# Editing a nanobody against bleomycin resistance protein

The target is a bacterial bleomycin resistance protein, from a family that sequesters the antibiotic bleomycin.

Target sequence: MLSDTAIPTLPSRDLDETIEFYSQLGFQVHFDPAPLNPYVILRRGTIELHFFQLLEIVPAESYGGCYLRVSDVDTLFSEFSEQCLPILGIPRLGTIEGKPWGMREFYVVDPSGNLIRVGQPIS

Starting nanobody (VHH): DVQLQESGGGLVQAGGSLRLSCAASGSIRSFLLMGWWRQAPGKEREFVARINRRGHHVLADSVKGRFTISIDSAENTLALQMNRLKPEDTAVYYCFAVKGKRYWGQGTQVTVSS

The two are predicted to dock like this:
Amino acid sequence: MLSDTAIPTLPSRDLDETIEFYSQLGFQVHFDPAPLNPYVILRRGTIELHFFQLLEIVPAESYGGCYLRVSDVDTLFSEFSEQCLPILGIPRLGTIEGKPWGMREFYVVDPSGNLIRVGQPIS
Amino acid sequence: DVQLQESGGGLVQAGGSLRLSCAASGSIRSFLLMGWWRQAPGKEREFVARINRRGHHVLADSVKGRFTISIDSAENTLALQMNRLKPEDTAVYYCFAVKGKRYWGQGTQVTVSS
């Protein structure tokens, strides 16, 4: 089924670093960066993220981010938790918890400082 | 499925050199990235170096000028040349490769004595 979607496009201080980080989280490269087009597309199932190079990022000061609405947040959290991510600093894996806005969520901060929130409605 | 095996670790005096090698079960040309991380006792893994298919490489600031990363396509290996070693370089060194997923080797111990 083809439907309209929005796809996050996020900054990366180093596209190879970004590729390595998201590969441990099960993303695969769909579009490989080139010197004249420093841009990468990463996919994990139906999730698609785009990254463009922005060398001057200060990760602690980044505004980049997106929200991933997923069909099974607990399984995804379990899989990410197996990957030896730090629990403090940048990058890191946040804890999973229920939120007052009706979502069960966790988050990831990637090496460029992007905040990736991941959630599923509580039903 | 990718298997990686490190070799070349050992005990060396400060100021010495070691050359680590990482052998891969498949063609090294098929990897998007390869590189090295290290883990000292009681610490989290720390990035050391990576190299991509085009030969572009990055080294951690703590090892720039002392370490060199390279690929030997004829031997199907990744190498890390470590010169002017310091006691703080003591760690288990892990090779990694990215081909769809990130794969790790089992690690090789490097111990630098003063």

The site comprises an acidic helix (D16, E17, I19, E20, S23, Q24), the preceding D14, a strand (Q28, V29) and a loop (D32 to P35). Numbering is sequential along each chain and follows no antibody scheme.

At the start, binder L32 and L33 in CDR1 meet the strand and helix. In CDR2, R50, N52 and R53 engage target aspartates, while R54 lies along the loop. Framework W37 and CDR3 residues F96 and R102 gather around target E20.

All structures and outcomes here are computed predictions, with no assay behind them. Each round edits the template, meaning the best design so far.

## Round 1: N52S

N52S in CDR2 is predicted to bind much more weakly than the starting template. Serine keeps asparagine's hydrogen bond to target D16, but binder R54 loses its hold on target P35 and the P33 backbone, touching L15 instead. The shorter side chain may change how CDR2 sits, though the contacts do not fully explain the drop.

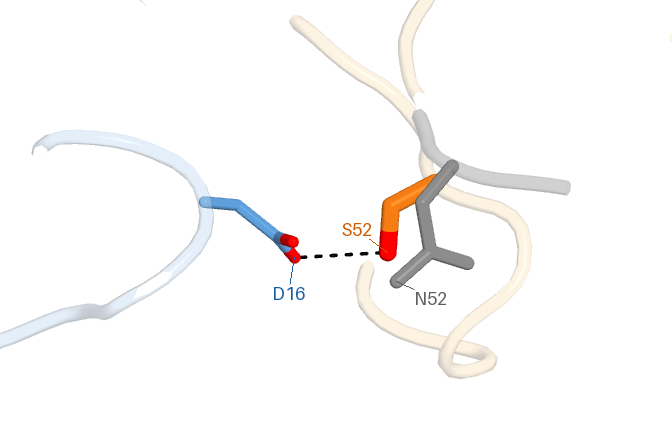
N52S beside target D16, with the old side chain gray, the new one orange and target residues blue. Throughout, dashed lines are the polar contacts of just the one model drawn; a bond that most other predictions lack is treated as absent in the text.

## Round 2: F96L

With F96L in CDR3, predicted affinity is much lower. Phenylalanine rests against target E20 in the template, whereas the leucine variant cannot be placed reliably. A broad, flat ring may support the glutamate side chain better than a smaller, branched one.

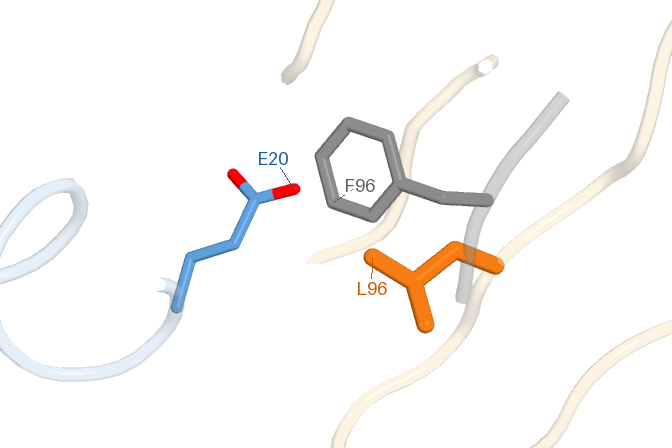
F96L next to target E20.

## Round 3: R102N

R102N in CDR3 also lowers predicted affinity sharply. Arginine forms a salt bridge with target E20 and a hydrogen bond to Q24. The variant has no dependable binding geometry, plausibly because asparagine lacks both the charge and the reach for those interactions.

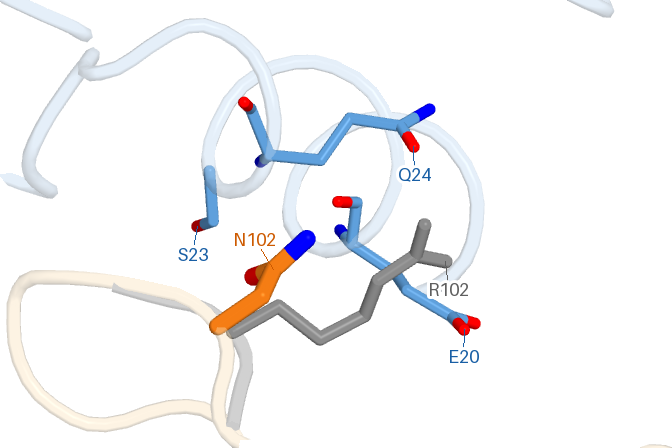
R102N overlaid on the template's pose, with target E20, S23 and Q24.

## Round 4: V58A

V58A in CDR2 is predicted to bind more tightly and becomes the template. Valine and alanine both only graze target D14, but binder N52 now nestles against target D16 as well as hydrogen bonding to it. Removing bulk at the edge may let CDR2 settle more closely.

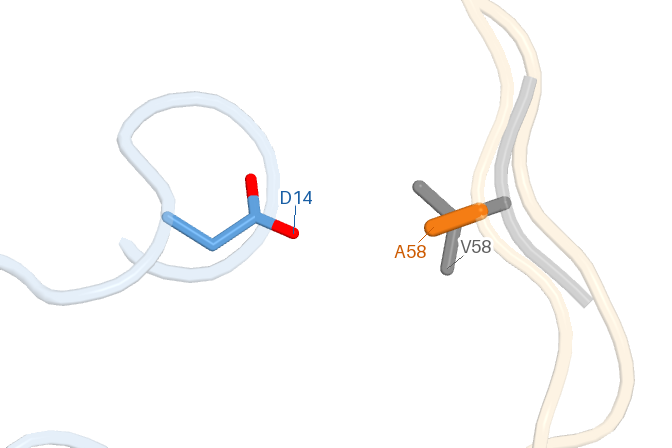
V58A near target D14.

## Round 5: N52S + V98I

Pairing N52S with V98I in CDR3 gives much lower predicted affinity. S52 keeps the hydrogen bond to target D16 but loses the packing, and position 98 shifts from target E20 to I19. Binder R54 again releases the target P33 backbone, now forming a salt bridge with D16. Round 1 makes serine the likelier cause, and the isoleucine's own effect remains unresolved.

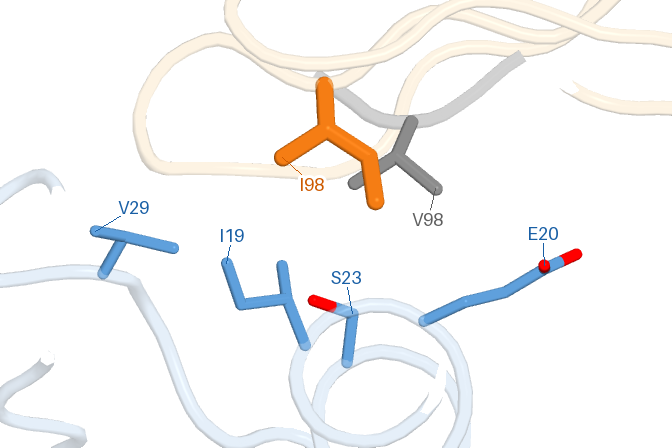
V98I among target I19, E20, S23 and V29.

## Round 6: L32I + N52S

The L32I + N52S variant is predicted to bind far more weakly. In CDR1, isoleucine keeps leucine's contact with target V29 and adds I19. However, binder residues 50 and 52 stop packing against target D16, and binder R54 leaves target P35. The added hydrophobic contact apparently cannot make up for those losses.

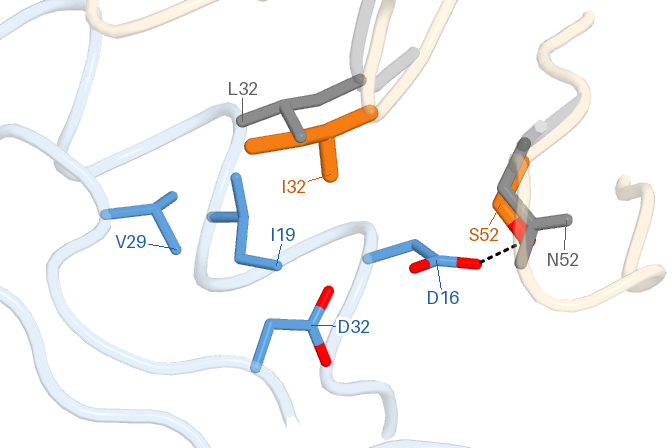
L32I + N52S with target D16, I19, V29 and D32.

## Round 7: R54Y + V98I

Predicted affinity is higher with R54Y + V98I, and both edits enter the template. Tyrosine gives up arginine's hydrogen bond to the target P33 backbone and lies against A34 and P35. Position 98 trades target E20 for the hydrophobic I19. Both pairings make chemical sense, an aromatic ring on proline and an isoleucine on isoleucine, but neither edit can take the credit alone.

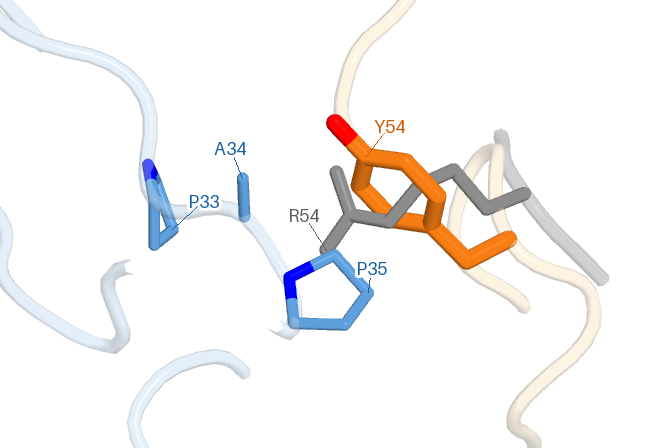
R54Y beside target P33, A34 and P35.

## Round 8: L33Y + R50H + F96K

Together, L33Y + R50H + F96K lower predicted affinity steeply, and no reliable complex emerges. In the template, L33 touches target D16, R50 forms salt bridges with target D14 and E20, and F96 lies against E20. Crowding at 33, a shorter and mostly neutral residue at 50, or the missing ring at 96 could each contribute.

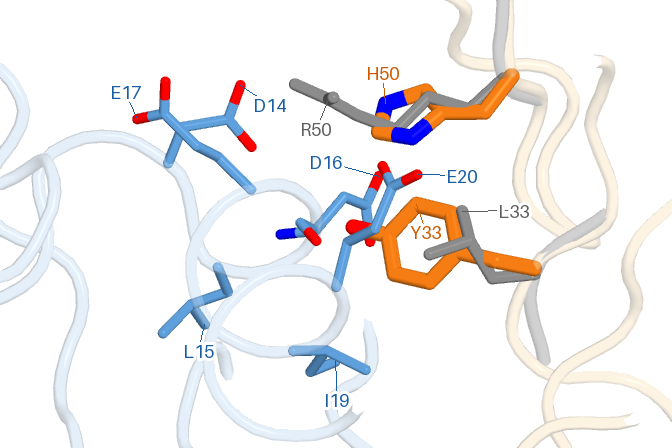
R50H and L33Y overlaid on the template's pose, with target D14, D16, E17 and E20 among the residues drawn.

## Round 9: L32Y + N52S

L32Y + N52S leaves predicted affinity about the same, so the template stays. S52 now only brushes target D16, while Y32 hydrogen bonds to that aspartate and packs against it. The ring also exchanges target V29 for I19 and keeps D32 and P33. Since N52S is costly in earlier rounds, tyrosine may be compensating at D16, although the template has changed too.

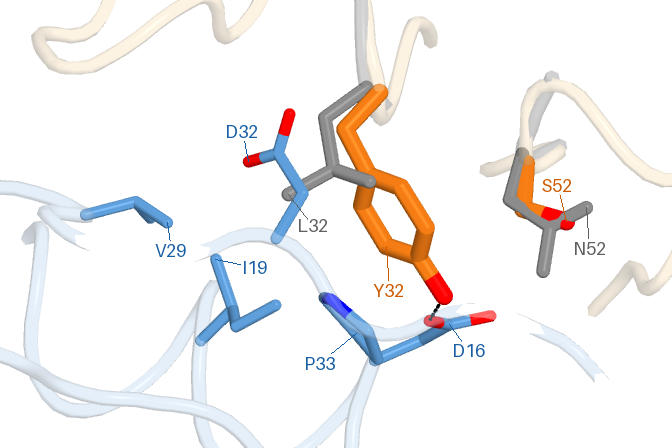
L32Y + N52S with target D16, I19, V29, D32 and P33.

## Round 10: L32Y + N52S + H57T

L32Y + N52S + H57T is predicted to bind about as tightly as the template and is not adopted. Y32 again takes over at target D16 as S52 withdraws. Neither histidine nor threonine at CDR2 position 57 makes a lasting target contact, consistent with an outcome like that of round 9.

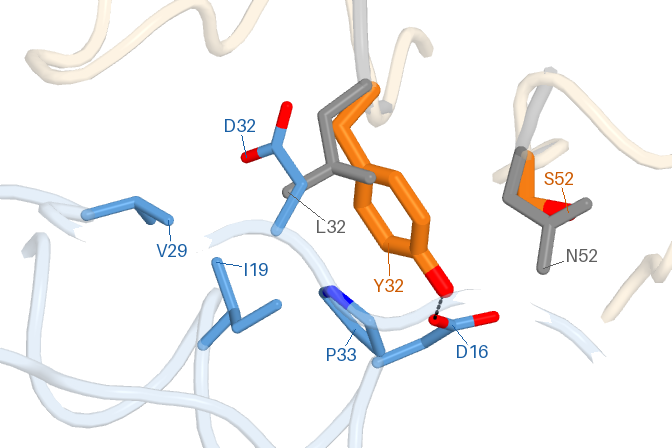
L32Y and N52S facing target D16, I19, V29, D32 and P33.

## Round 11: K99Q

Predicted affinity is essentially unchanged by K99Q in CDR3, and the template keeps its lysine. Neither side chain engages the target consistently. Even near an acidic site, a positive charge without a partner seems to contribute little.

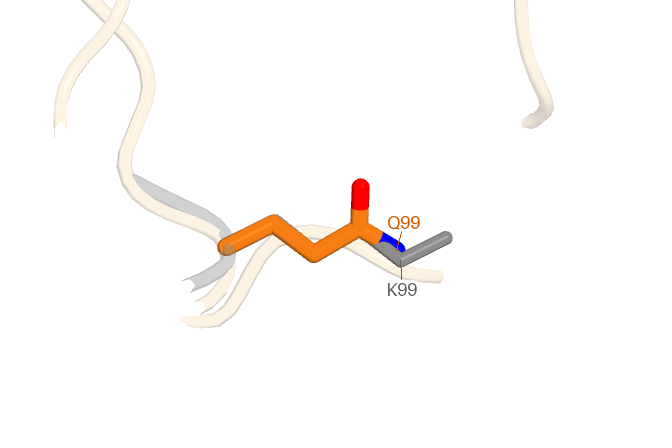
K99Q, with no target residue close enough to draw.

## Round 12: H56N + K101Q

H56N + K101Q makes no clear difference to predicted affinity and is set aside. CDR2 position 56 has no stable target contact with either residue. In CDR3, glutamine keeps lysine's packing against target Q28 and adds a hydrogen bond to it. That bond may gain little because it replaces bonds to water.

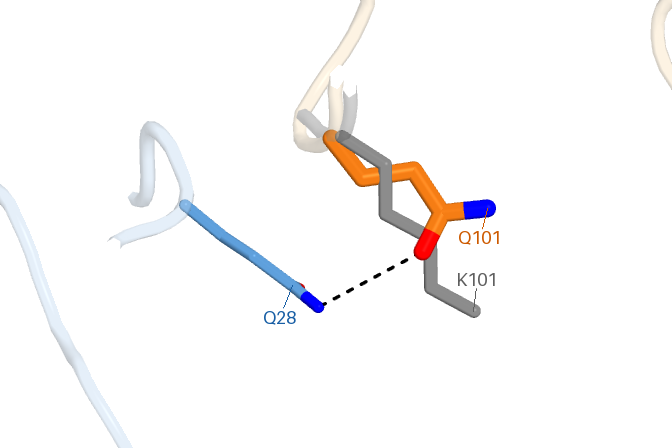
K101Q beside target Q28.

## Round 13: Y54G

Y54G is predicted to bind more weakly. Tyrosine covers target A34 and P35, and glycine leaves no persistent contact in its place. This single edit suggests that the ring's packing is useful, though glycine could also make CDR2 more flexible.

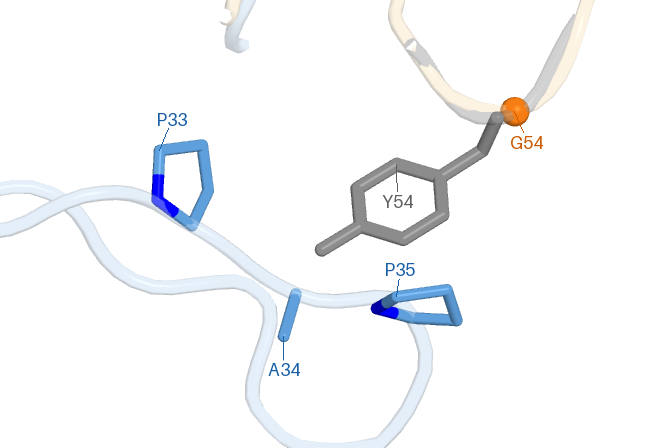
Y54G opposite target P33, A34 and P35.

## Round 14: L32F + L33G

With L32F + L33G in CDR1, predicted affinity falls a long way. Template L32 touches target V29, D32 and P33, and L33 touches target D16. The variant's placement is uncertain, so a poorly fitting phenylalanine cannot be distinguished from a gap or loosened loop caused by glycine.

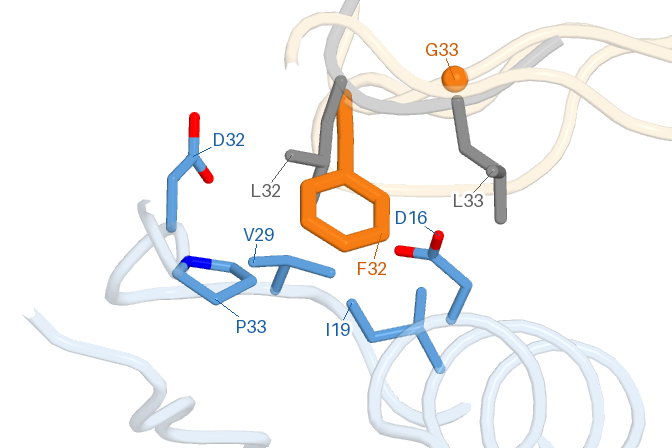
L32F + L33G overlaid on the template's pose, with target D16, I19, V29, D32 and P33.

## Round 15: L33W + Y54R

L33W + Y54R is predicted to bind much more weakly, with no trustworthy arrangement on the target. The edits put a large indole where leucine meets target D16 and remove the ring from A34 and P35. Earlier templates dock with arginine at 54, so crowding at 33 is the stronger suspect.

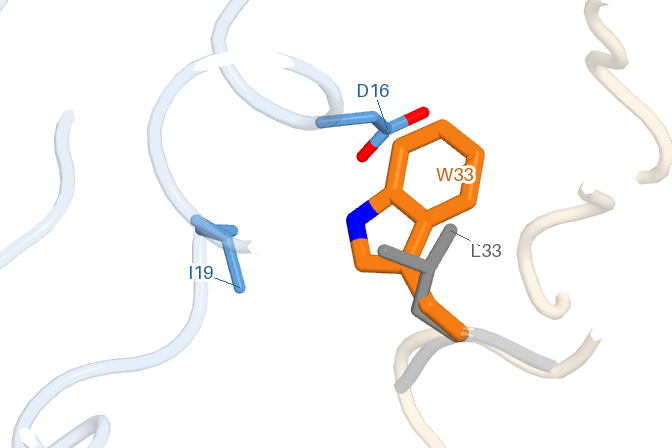
L33W overlaid on the template's pose, near target D16 and I19.

## Round 16: N52S + Y54Q + K101Q

Predicted affinity is far lower for N52S + Y54Q + K101Q. S52 scarcely reaches target D16, and Q54 keeps target P35 but loses A34. Q101 again hydrogen bonds to target Q28. Unlike in rounds 9 and 10, no tyrosine at binder position 32 replaces the lost bond to D16, which may account for part of the drop.

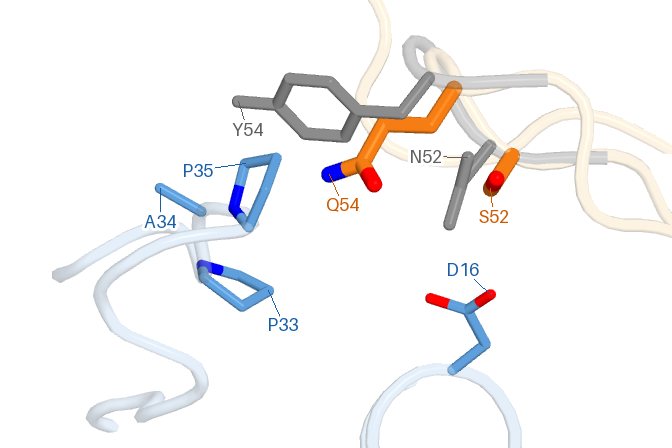
Y54Q and N52S with target D16, P33, A34 and P35.

## Round 17: R53K + Y54R

The CDR2 pair R53K + Y54R is predicted to bind more weakly. Lysine keeps the positive charge but loses arginine's salt bridge to target D32, perhaps because it is shorter and lacks the forked guanidinium group. R54 touches target P35 but not A34. Either loss could matter.

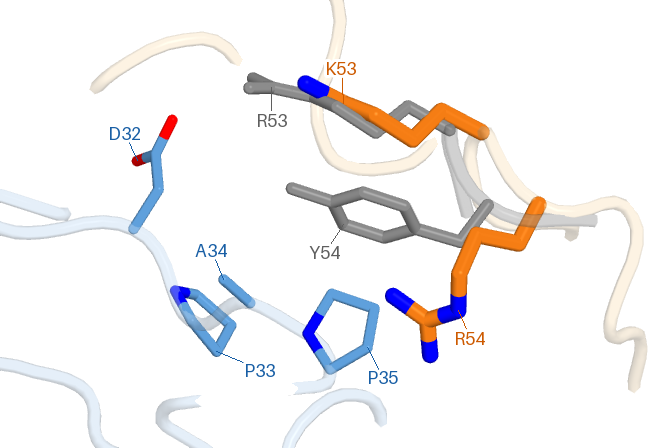
R53K + Y54R along target D32, P33, A34 and P35.

## Round 18: R29S + L32Y + K101Q

R29S + L32Y + K101Q is predicted to bind more tightly and becomes the template. Y32 gives up target V29, hydrogen bonds to D16, and lies against D16, I19, D32 and P33, this time with binder N52 retained. Q101 adds its bond to target Q28, while CDR1 position 29 has no regular target contact before or after. Rounds 9 and 12 point toward tyrosine as the main contributor, but no variant isolates it.

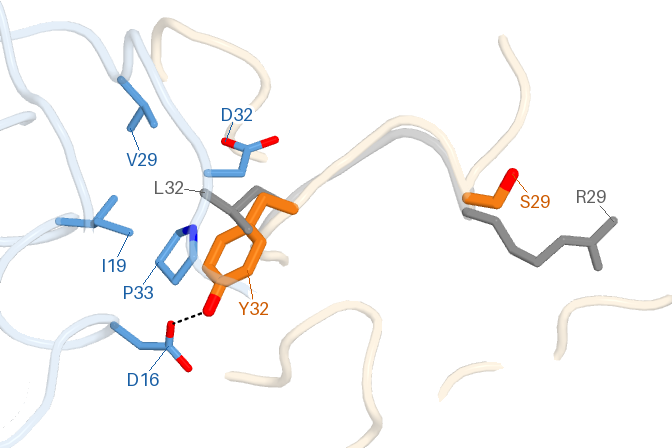
L32Y and R29S with target D16, I19, V29, D32 and P33.

## Round 19: Y32E + G100A + R102Y

Y32E + G100A + R102Y gives much lower predicted affinity and no well-defined complex. Glutamate would put a negative charge where tyrosine meets target D16 and D32. Alanine may disturb the backbone hydrogen bond between binder G100 and target V29. R102 only skims target E20, S23 and Q24 in this template, but its replacement is costly in round 3, so all three edits remain suspects.

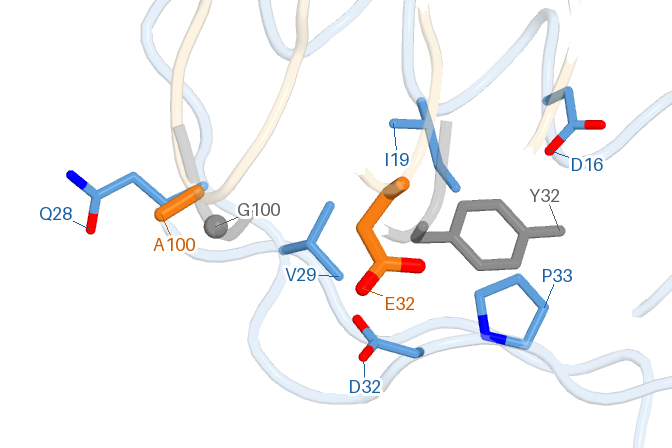
Y32E and G100A overlaid on the template's pose, with target D16, I19, Q28, V29, D32 and P33.

## The resulting design: R29S + L32Y + R54Y + V58A + V98I + K101Q

The best design is the round 18 template, which also carries the edits from rounds 4 and 7. It is predicted to bind much more tightly than the starting nanobody, and its interface is modelled with confidence.

Final sequence: DVQLQESGGGLVQAGGSLRLSCAASGSISSFYLMGWWRQAPGKEREFVARINRYGHHALADSVKGRFTISIDSAENTLALQMNRLKPEDTAVYYCFAIKGQRYWGQGTQVTVSS

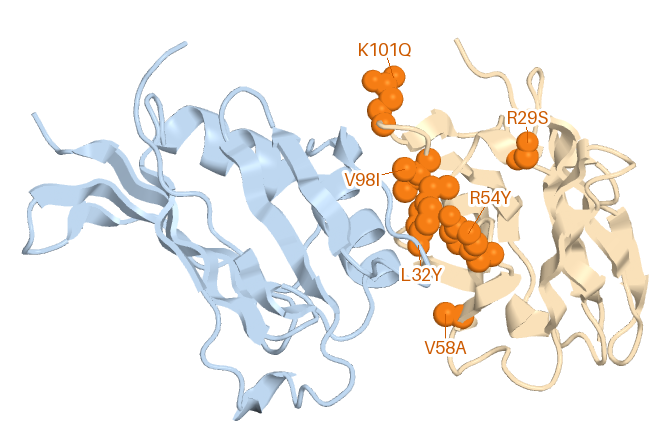
The final complex, with the target pale blue, the binder pale orange and side chains that differ from the start as orange spheres.

## What this target wants from a binder

The predictions favor arginines and hydrogen bond donors placed against the target's acidic residues. Binder R50 pairs with target D14 and E20, and binder R53 with target D32. Target D16 takes hydrogen bonds from binder Y32 and N52, with L33 packed alongside. Target E20 sits among the binder's aromatic W37, F47 and F96 and accepts a hydrogen bond from the tryptophan.

Around these polar contacts, the favored designs cover nonpolar patches, with binder Y54 on target A34 and P35, and binder Y32 and I98 on target I19. Small residues suit two places: alanine is preferred to valine at binder 58, and glycine at 100 bonds to the backbone of target V29. Binder positions 29, 56, 57, 99 and 101 appear to tolerate the polar replacements tried.

The predictions argue against serine at binder 52, especially without Y32, and against leucine at 96 or glycine at 54. They also favor keeping R102, despite its light contact in the final model. On less direct evidence from combined edits, they discourage glycine or large aromatics at 33, histidine at 50, lysine at 53, and an acidic residue at 32 facing the target's aspartates.